# Substitutions in a minibinder against a DUF4111 protein

The target was a bacterial DUF4111 domain-containing protein, or possibly one domain of it: LISNVKGDERNVILTLSRMWFTLETEDICPKDIAAEWVIPKLPNQFLPLMELAVKGYRGEYVDKWDELENEVLLFVNYLKDKLEQMLESDD

The starting design was a 69-residue minibinder: QKKKKIIKKIIKLILKLISARQDMKLIEIAFSLLERFKKSAKNSSPSRIITIREFTRIEGSIVKEVIQQ

This is the structural model for those sequences.
Amino acid sequence: LISNVKGDERNVILTLSRMWFTLETEDICPKDIAAEWVIPKLPNQFLPLMELAVKGYRGEYVDKWDELENEVLLFVNYLKDKLEQMLESDD
Amino acid sequence: QKKKKIIKKIIKLILKLISARQDMKLIEIAFSLLERFKKSAKNSSPSRIITIREFTRIEGSIVKEVIQQ
């Protein structure tokens, strides 16, 4: 369980997205491309957070995560749980 | 396939680094190793830059560093 990402919110979200992309495709791509690839796979509640992370990476949004702390932790742990499921899966 | 197992090992390492709030520089090093592995596996060269043994050694060094924080 990830309990604190303060100060690294965007970076953690985007890094987890890259990990998901690499596990599924066996390839590597930039952070914003990986995030875009993940978006259609997300529950609706997390879409705004991923879009903010992409915008922040592209310089289109000044990171303001303080009021979203709980939502970010939920999102980050959702991504972590998805990654753990894929790591335990034996294809 | 050995390629998939090594990718999973590196991804597990990166997940540990994130959970421990490790320096993002270490995480970028782990992704750099993954890129080198992908390039080496594609070429099937005997002069591969990174091996399974090397990944295990790097994982051990990073885990030791995390424990000391």
């Amino acid at each position: 369980l990830i309990s604190n990402v303060k100060g690294d919110e965007r970076n953690v979200i985007l890094t987890l997205s890259r990990m998901w992309f690499t596990l599924e495709t066996e390839d590597i791509c930039p952070k914003d491309i990986a995030a875009e690839w993940v978006i259609p796979k997300l529950p609706n509640q997390f879409l705004p957070l991923m879009e903010l992370a992409v915008k922040g990476y592209r310089g289109e949004y000044v990171d303001k995560w303080d009021e979203l702390e709980n939502e970010v932790l939920l999102f980050v742990n959702y991504l972590k749980d998805k990654l753990e499921q894929m790591l335990e899966s034996d294809d | 396939q050995k390629k998939k197992k090594i990718i999973k090992k590196i991804i597990k390492l990166i997940l540990k680094l994130i959970s421990a709030r490790q320096d993002m520089k270490l995480i970028e090093i782990a992704f750099s190793l993954l890129e080198r592995f992908k390039k080496s596996a594609k070429n099937s060269s005997p002069s591969r830059i990174i091996t399974i043994r090397e990944f295990t050694r790097i994982e051990g060094s990073i885990v030791k560093e995390v424990i000391q924080q």

The site was largely helical, with the target's nonpolar Leu16, Met19, Leu23 and Leu87 among charged residues such as Arg18, Asp27 and Lys80. The binder laid two helices against it.

Nothing was measured at the bench: all structures and effects on binding were predicted. Each binder mutant was built on, and compared with, the best design so far, the current lead.

## Arg21 to Met, Phe31 to Gln

As a result of methionine in place of Arg21 and glutamine in place of Phe31, predicted affinity decreased. From the binder's loop, Arg21 had formed a salt bridge with target Asp8 and hydrogen bonds to Asn4 and Lys6, while Phe31 had rested on target Arg18 and Met19. The mutant could not be placed reliably, and neither substitution could be blamed alone.

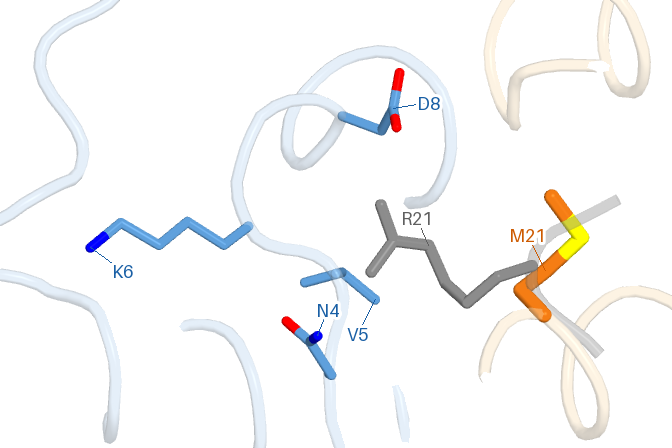
Methionine (orange) in place of Arg21 (gray), with target Asn4, Val5, Lys6 and Asp8 in blue. These views use one predicted model apiece and draw its polar contacts as dashes; the text counts only contacts that most of the models share.

## Lys4 to Arg, Phe31 to Ile

The mutant with arginine in place of Lys4 and isoleucine in place of Phe31 was predicted to perform on par with the current lead, which stayed. Position 4 traded a salt bridge with target Asp91 for bridges to Glu26 and Asp90. The smaller Ile31 lost target Met19 and only grazed Thr15 and Arg18. Perhaps a gain offset a loss.

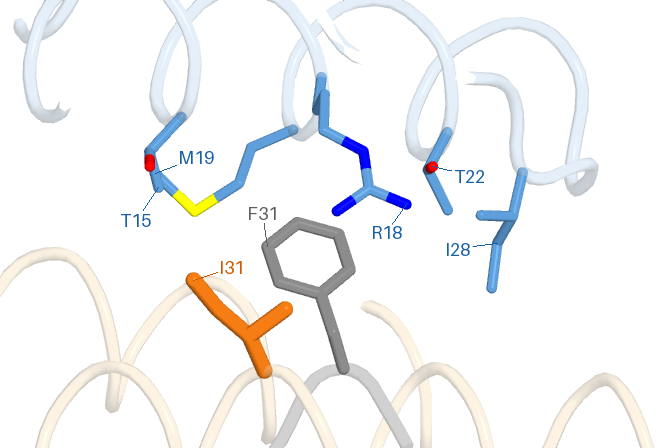
Isoleucine in place of Phe31, with target Thr15, Arg18 and Met19.

## Leu15 to Gln

It seemed from the prediction that glutamine in place of Leu15 left affinity lower. This first-helix leucine had lain against target Met19, Lys80 and Glu84. No dependable pose emerged for the mutant, but an amide is costly to take out of water and plausibly made a poor partner for methionine.

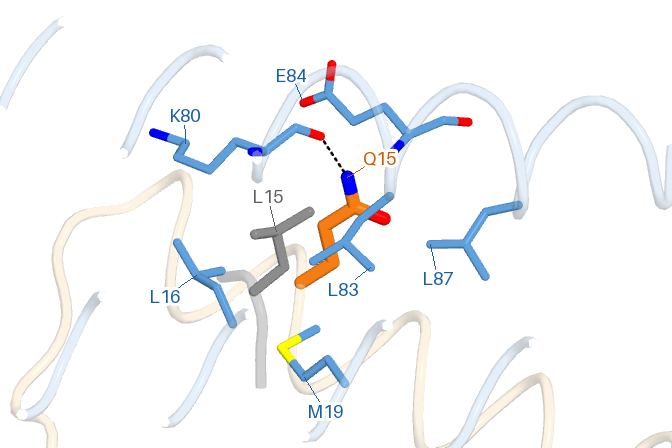
Glutamine in place of Leu15, with target Met19, Lys80, Leu83 and Glu84.

## Lys8 to Phe, Leu34 to Phe

Phenylalanine in place of both Lys8 and Leu34 was, as modelled, likely detrimental to binding. Lys8 had leaned on target Leu87 and hydrogen-bonded to the backbone of Ser89, while Leu34 had touched target Ile28. Phenylalanine cannot make that bond, and either ring may have been too bulky, but the mutant's placement was too uncertain to tell.

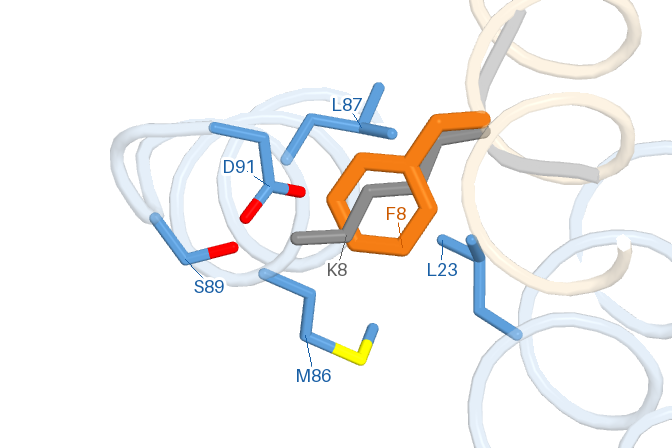
Phenylalanine in place of Lys8, with target Leu23, Leu87 and Ser89.

## Phe31 to Tyr, Leu34 to Val

Carrying tyrosine in place of Phe31 and valine in place of Leu34, the binder was essentially unchanged in predicted binding. Tyr31 kept its ring on target Arg18 and Met19, adding hydrogen bonds to their backbone and to Thr22. Val34 still reached target Ile28. The extra bonds brought no net gain, and the pair was set aside.

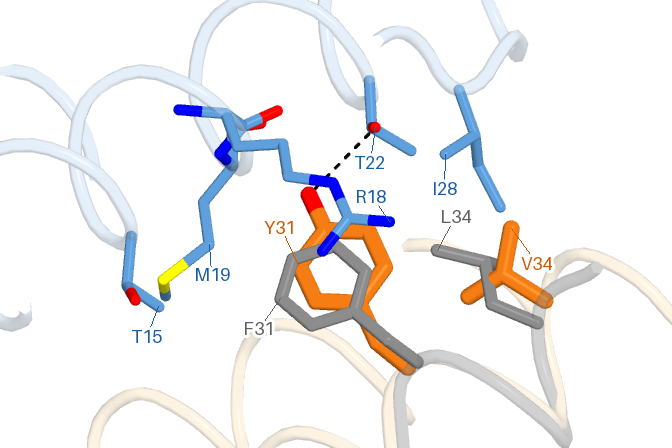
Tyrosine in place of Phe31 and valine in place of Leu34, with target Arg18, Met19, Thr22 and Ile28.

## Lys12 to Ala

The mutant with alanine in place of Lys12 probably bound about equally well, by prediction. Alanine touched target Leu87 as lysine had, suggesting that the long chain and its charge contributed little. The starting design remained the current lead.

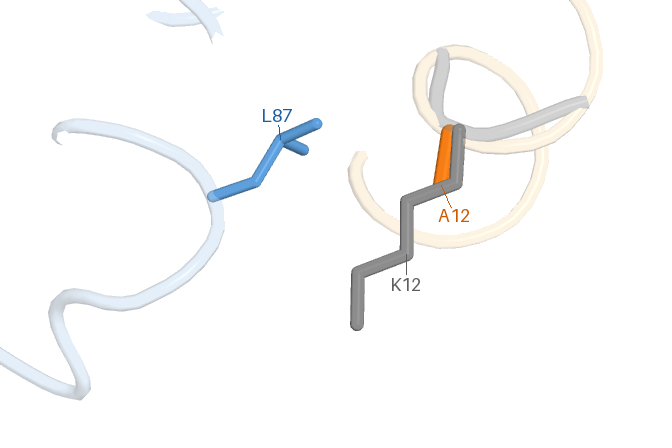
Alanine in place of Lys12, with target Leu87.

## Lys38 to His

With histidine in place of Lys38, computed affinity increased. This second-helix lysine had formed a salt bridge with target Asp27. Histidine hydrogen-bonded to that aspartate instead and also met target Ile28, so a compact side chain may have fitted this loop more snugly. This mutant became the current lead.

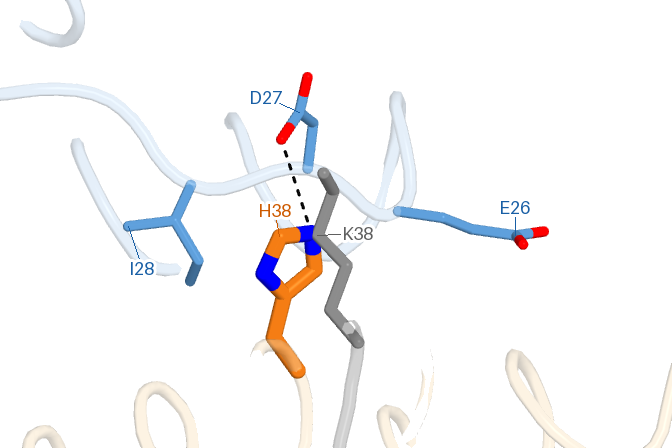
Histidine in place of Lys38, with target Glu26, Asp27 and Ile28.

## Ile7 to Val, Glu35 to Asp

The mutant with valine in place of Ile7 and aspartate in place of Glu35 was predicted to perform far worse than the current lead. Each side chain lost just one carbon. Yet Val7 no longer rested on target Glu26, and Asp35 lost the salt bridge to target Arg18 and scarcely reached Ile28. Length apparently mattered at one position or both.

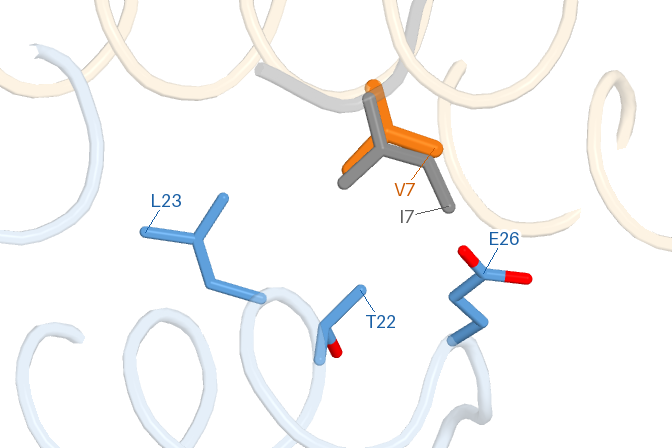
Valine in place of Ile7, with target Thr22, Leu23 and Glu26.

## Met24 to Ser

Serine in place of Met24 appeared to leave predicted affinity far lower. In the current lead, the methionine lay against target Asp8, whereas serine only brushed Asp8 and Asn11. Even beside polar residues, a long side chain that covered the surface seemed to count for more than a short polar one.

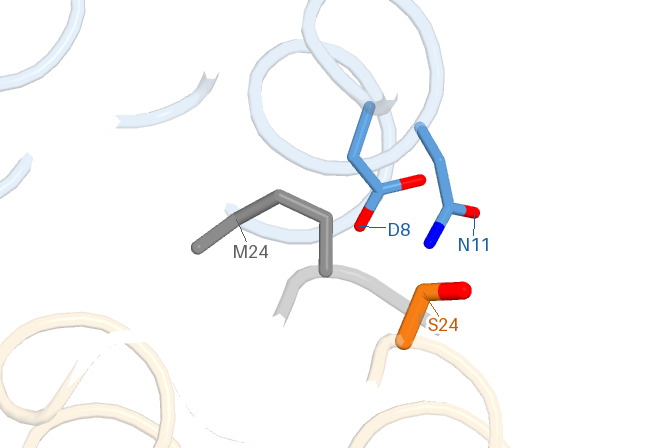
Serine in place of Met24, with target Asp8 and Asn11 and the old binder laid onto the new pose.

## Ser19 to Glu, Arg21 to Gly

Glutamate in place of Ser19, together with glycine in place of Arg21, was likely beneficial for binding, as modelled. Serine had hardly reached the target, but Glu19 formed a salt bridge with target Lys80 and a hydrogen bond to the backbone of Leu1, despite the like charge of Glu84 nearby. Arg21 had by now no stable target contact, and glycine had none either. The contacts pointed to Glu19, though a change in loop flexibility could also have helped. Both were carried forward.

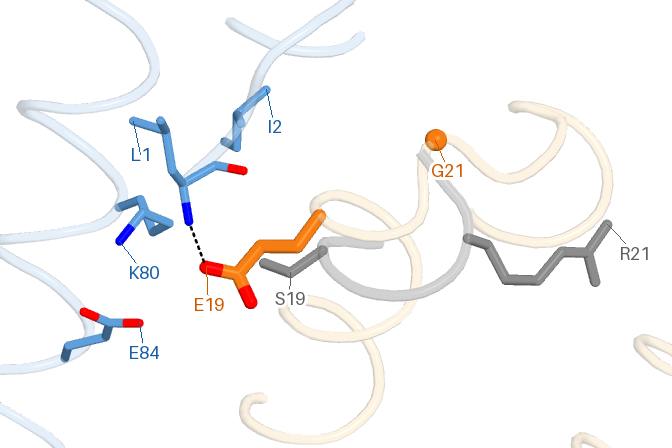
Glutamate in place of Ser19 and glycine in place of Arg21, with target Leu1, Lys80 and Glu84.

## Ile11 to Leu

Carrying leucine in place of Ile11, the binder was impaired in predicted binding. Isoleucine had touched target Met19 and Leu87; leucine kept Met19 but exchanged Leu87 for Leu23. Since the two are isomers, the position of the branch presumably mattered on this nonpolar patch.

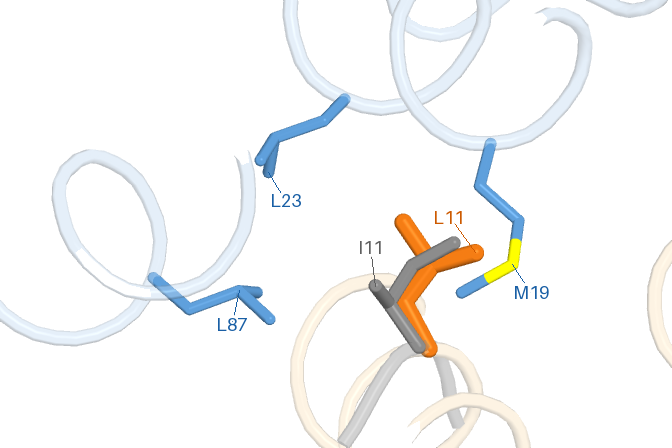
Leucine in place of Ile11, with target Met19, Leu23 and Leu87.

## Glu19 to Tyr

The mutant with tyrosine in place of Glu19 probably bound far worse, by prediction. The ring lay against target Lys80 and Glu84 and hydrogen-bonded to the latter, but the Lys80 salt bridge and the bond to target Leu1 were gone. Those losses, combined with the ring's bulk, may explain the drop.

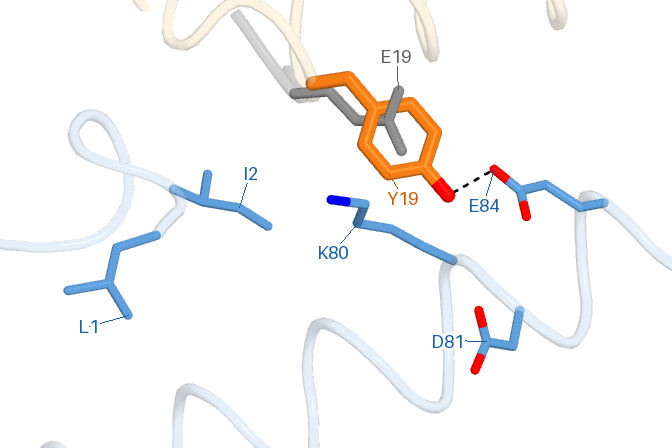
Tyrosine in place of Glu19, with target Leu1, Lys80 and Glu84.

## Phe31 to Tyr

As a result of tyrosine in place of Phe31, this time alone, modelled affinity decreased. The ring stayed on target Arg18 and Met19 and gained hydrogen bonds to Thr22 and the Arg18 backbone. As before, new bonds bought nothing, perhaps because the hydroxyl had to shed water. The earlier, neutral result had come with Val34 and a different lead.

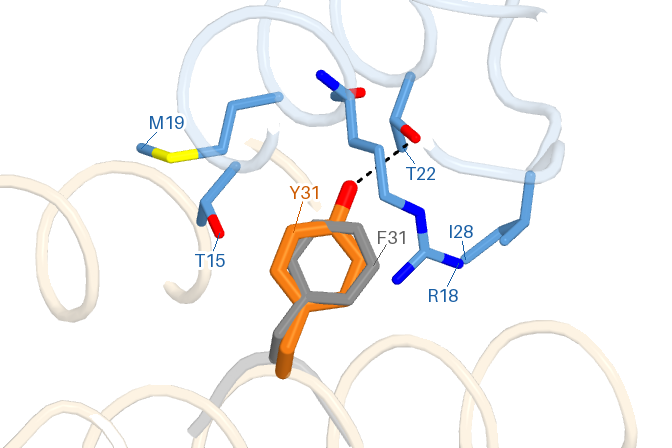
Tyrosine in place of Phe31, with target Arg18, Met19 and Thr22.

## Glu19 to Ile, His38 to Ile

The mutant with isoleucine in place of both Glu19 and His38 was predicted to perform on par with the current lead, and was not kept. Both positions lost their polar bonds, but Ile19 still touched target Lys80, and Ile38 lay along target Glu26, Asp27 and Ile28. Binder Lys42 gained a salt bridge to Asp27, which may have compensated.

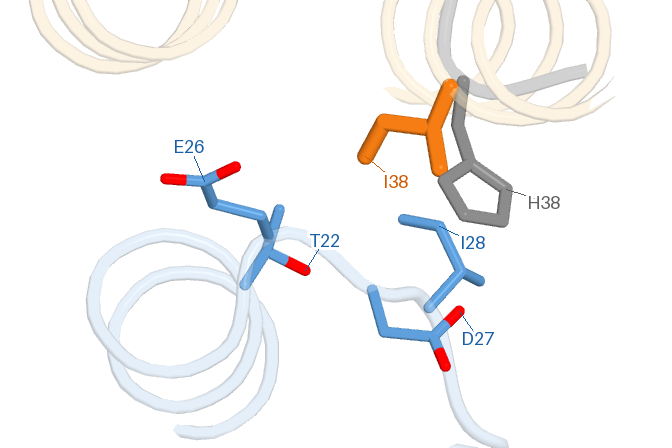
Isoleucine in place of His38, with target Glu26, Asp27 and Ile28.

## Glu28 to Tyr

It seemed that tyrosine in place of Glu28 left computed affinity lower. The binder's glutamate had formed a salt bridge with target Lys31, whereas tyrosine found no lasting partner. The likely cost was giving up an interaction with nothing in return.

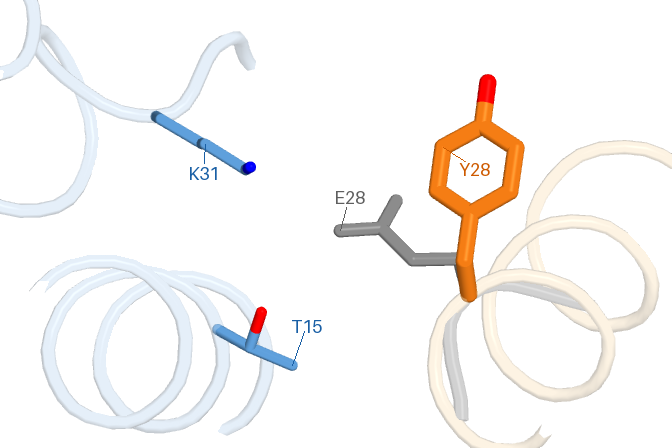
Tyrosine in place of Glu28, with target Thr15 and Lys31.

## Glu28 to Phe, His38 to Ile

Phenylalanine in place of Glu28, with isoleucine in place of His38, was predicted as likely to benefit binding. The bridge to target Lys31 was again lost, but this ring settled on target Asn11. Ile38 kept histidine's packing against target Asp27 and Ile28 without its hydrogen bond, and binder Lys42 again paired with Asp27. Neither substitution was tested alone, so the credit stayed with the pair, and both entered the current lead.

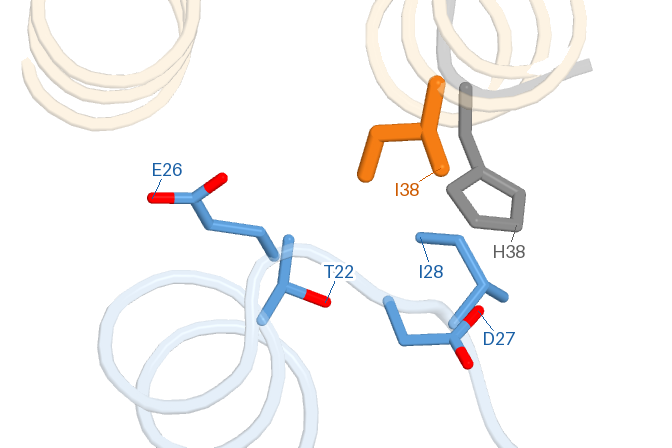
Isoleucine in place of His38, with target Thr22, Asp27 and Ile28.

## Lys8 to Ile, Glu35 to Gln

Carrying isoleucine in place of Lys8 and glutamine in place of Glu35, the binder was impaired in modelled binding. Ile8 still touched target Leu87 but lost the hydrogen bond to Ser89. Gln35 still touched target Ile28 but lost the salt bridge to Arg18. Either polar loss could have been responsible.

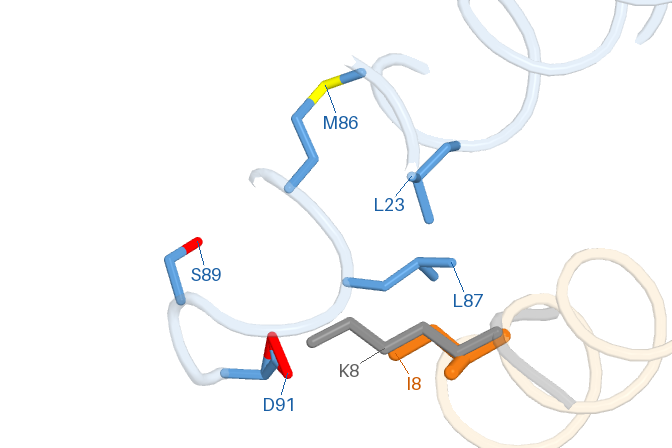
Isoleucine in place of Lys8, with target Leu87 and Ser89.

## The final design and what this target wanted

The best design carried glutamate in place of Ser19, glycine in place of Arg21, phenylalanine in place of Glu28 and isoleucine in place of Lys38. It was predicted to bind far better than the start, through a confidently modelled interface.

Its sequence was: QKKKKIIKKIIKLILKLIEAGQDMKLIFIAFSLLERFIKSAKNSSPSRIITIREFTRIEGSIVKEVIQQ

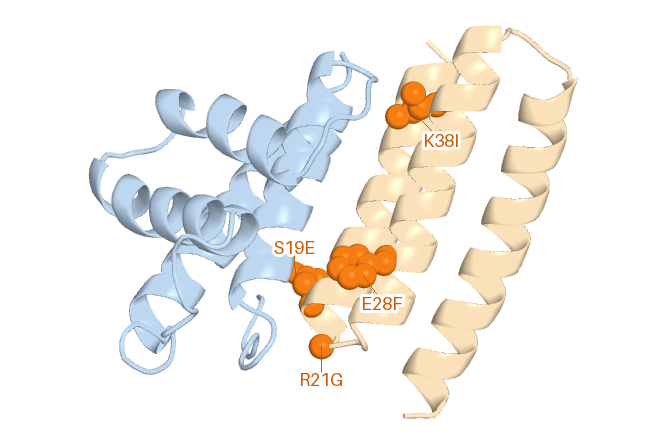
The final complex, with the target pale blue, the binder pale orange and side chains that differ from the start as orange spheres.

On the binder's first helix, the predictions favored a nonpolar face: Ile11, Ile14 and Leu15 around target Met19, flanked by Ile7 on target Leu23 and Ile18 on target Leu16. Position 12 tolerated alanine. Glutamate at 19 suited target Lys80, though it arrived with Gly21, and isoleucine there broke even alongside Ile38.

On the second helix, they favored a long side chain at 24, phenylalanine at 31 over target Arg18 and Met19, and compact packing at 38 against target Asp27 and Ile28, best as isoleucine paired with Phe28. They also favored keeping two polar links, binder Glu35 to target Arg18 and binder Lys8 to the target's Ser89 backbone, though these were probed only in double mutants.

What the predictions argued against was glutamine at 15, serine at 24, leucine at 11, tyrosine alone at 19, 28 or 31, and shortening 7 and 35 together. On this surface, reach and shape seemed to matter more than extra hydrogen bonds.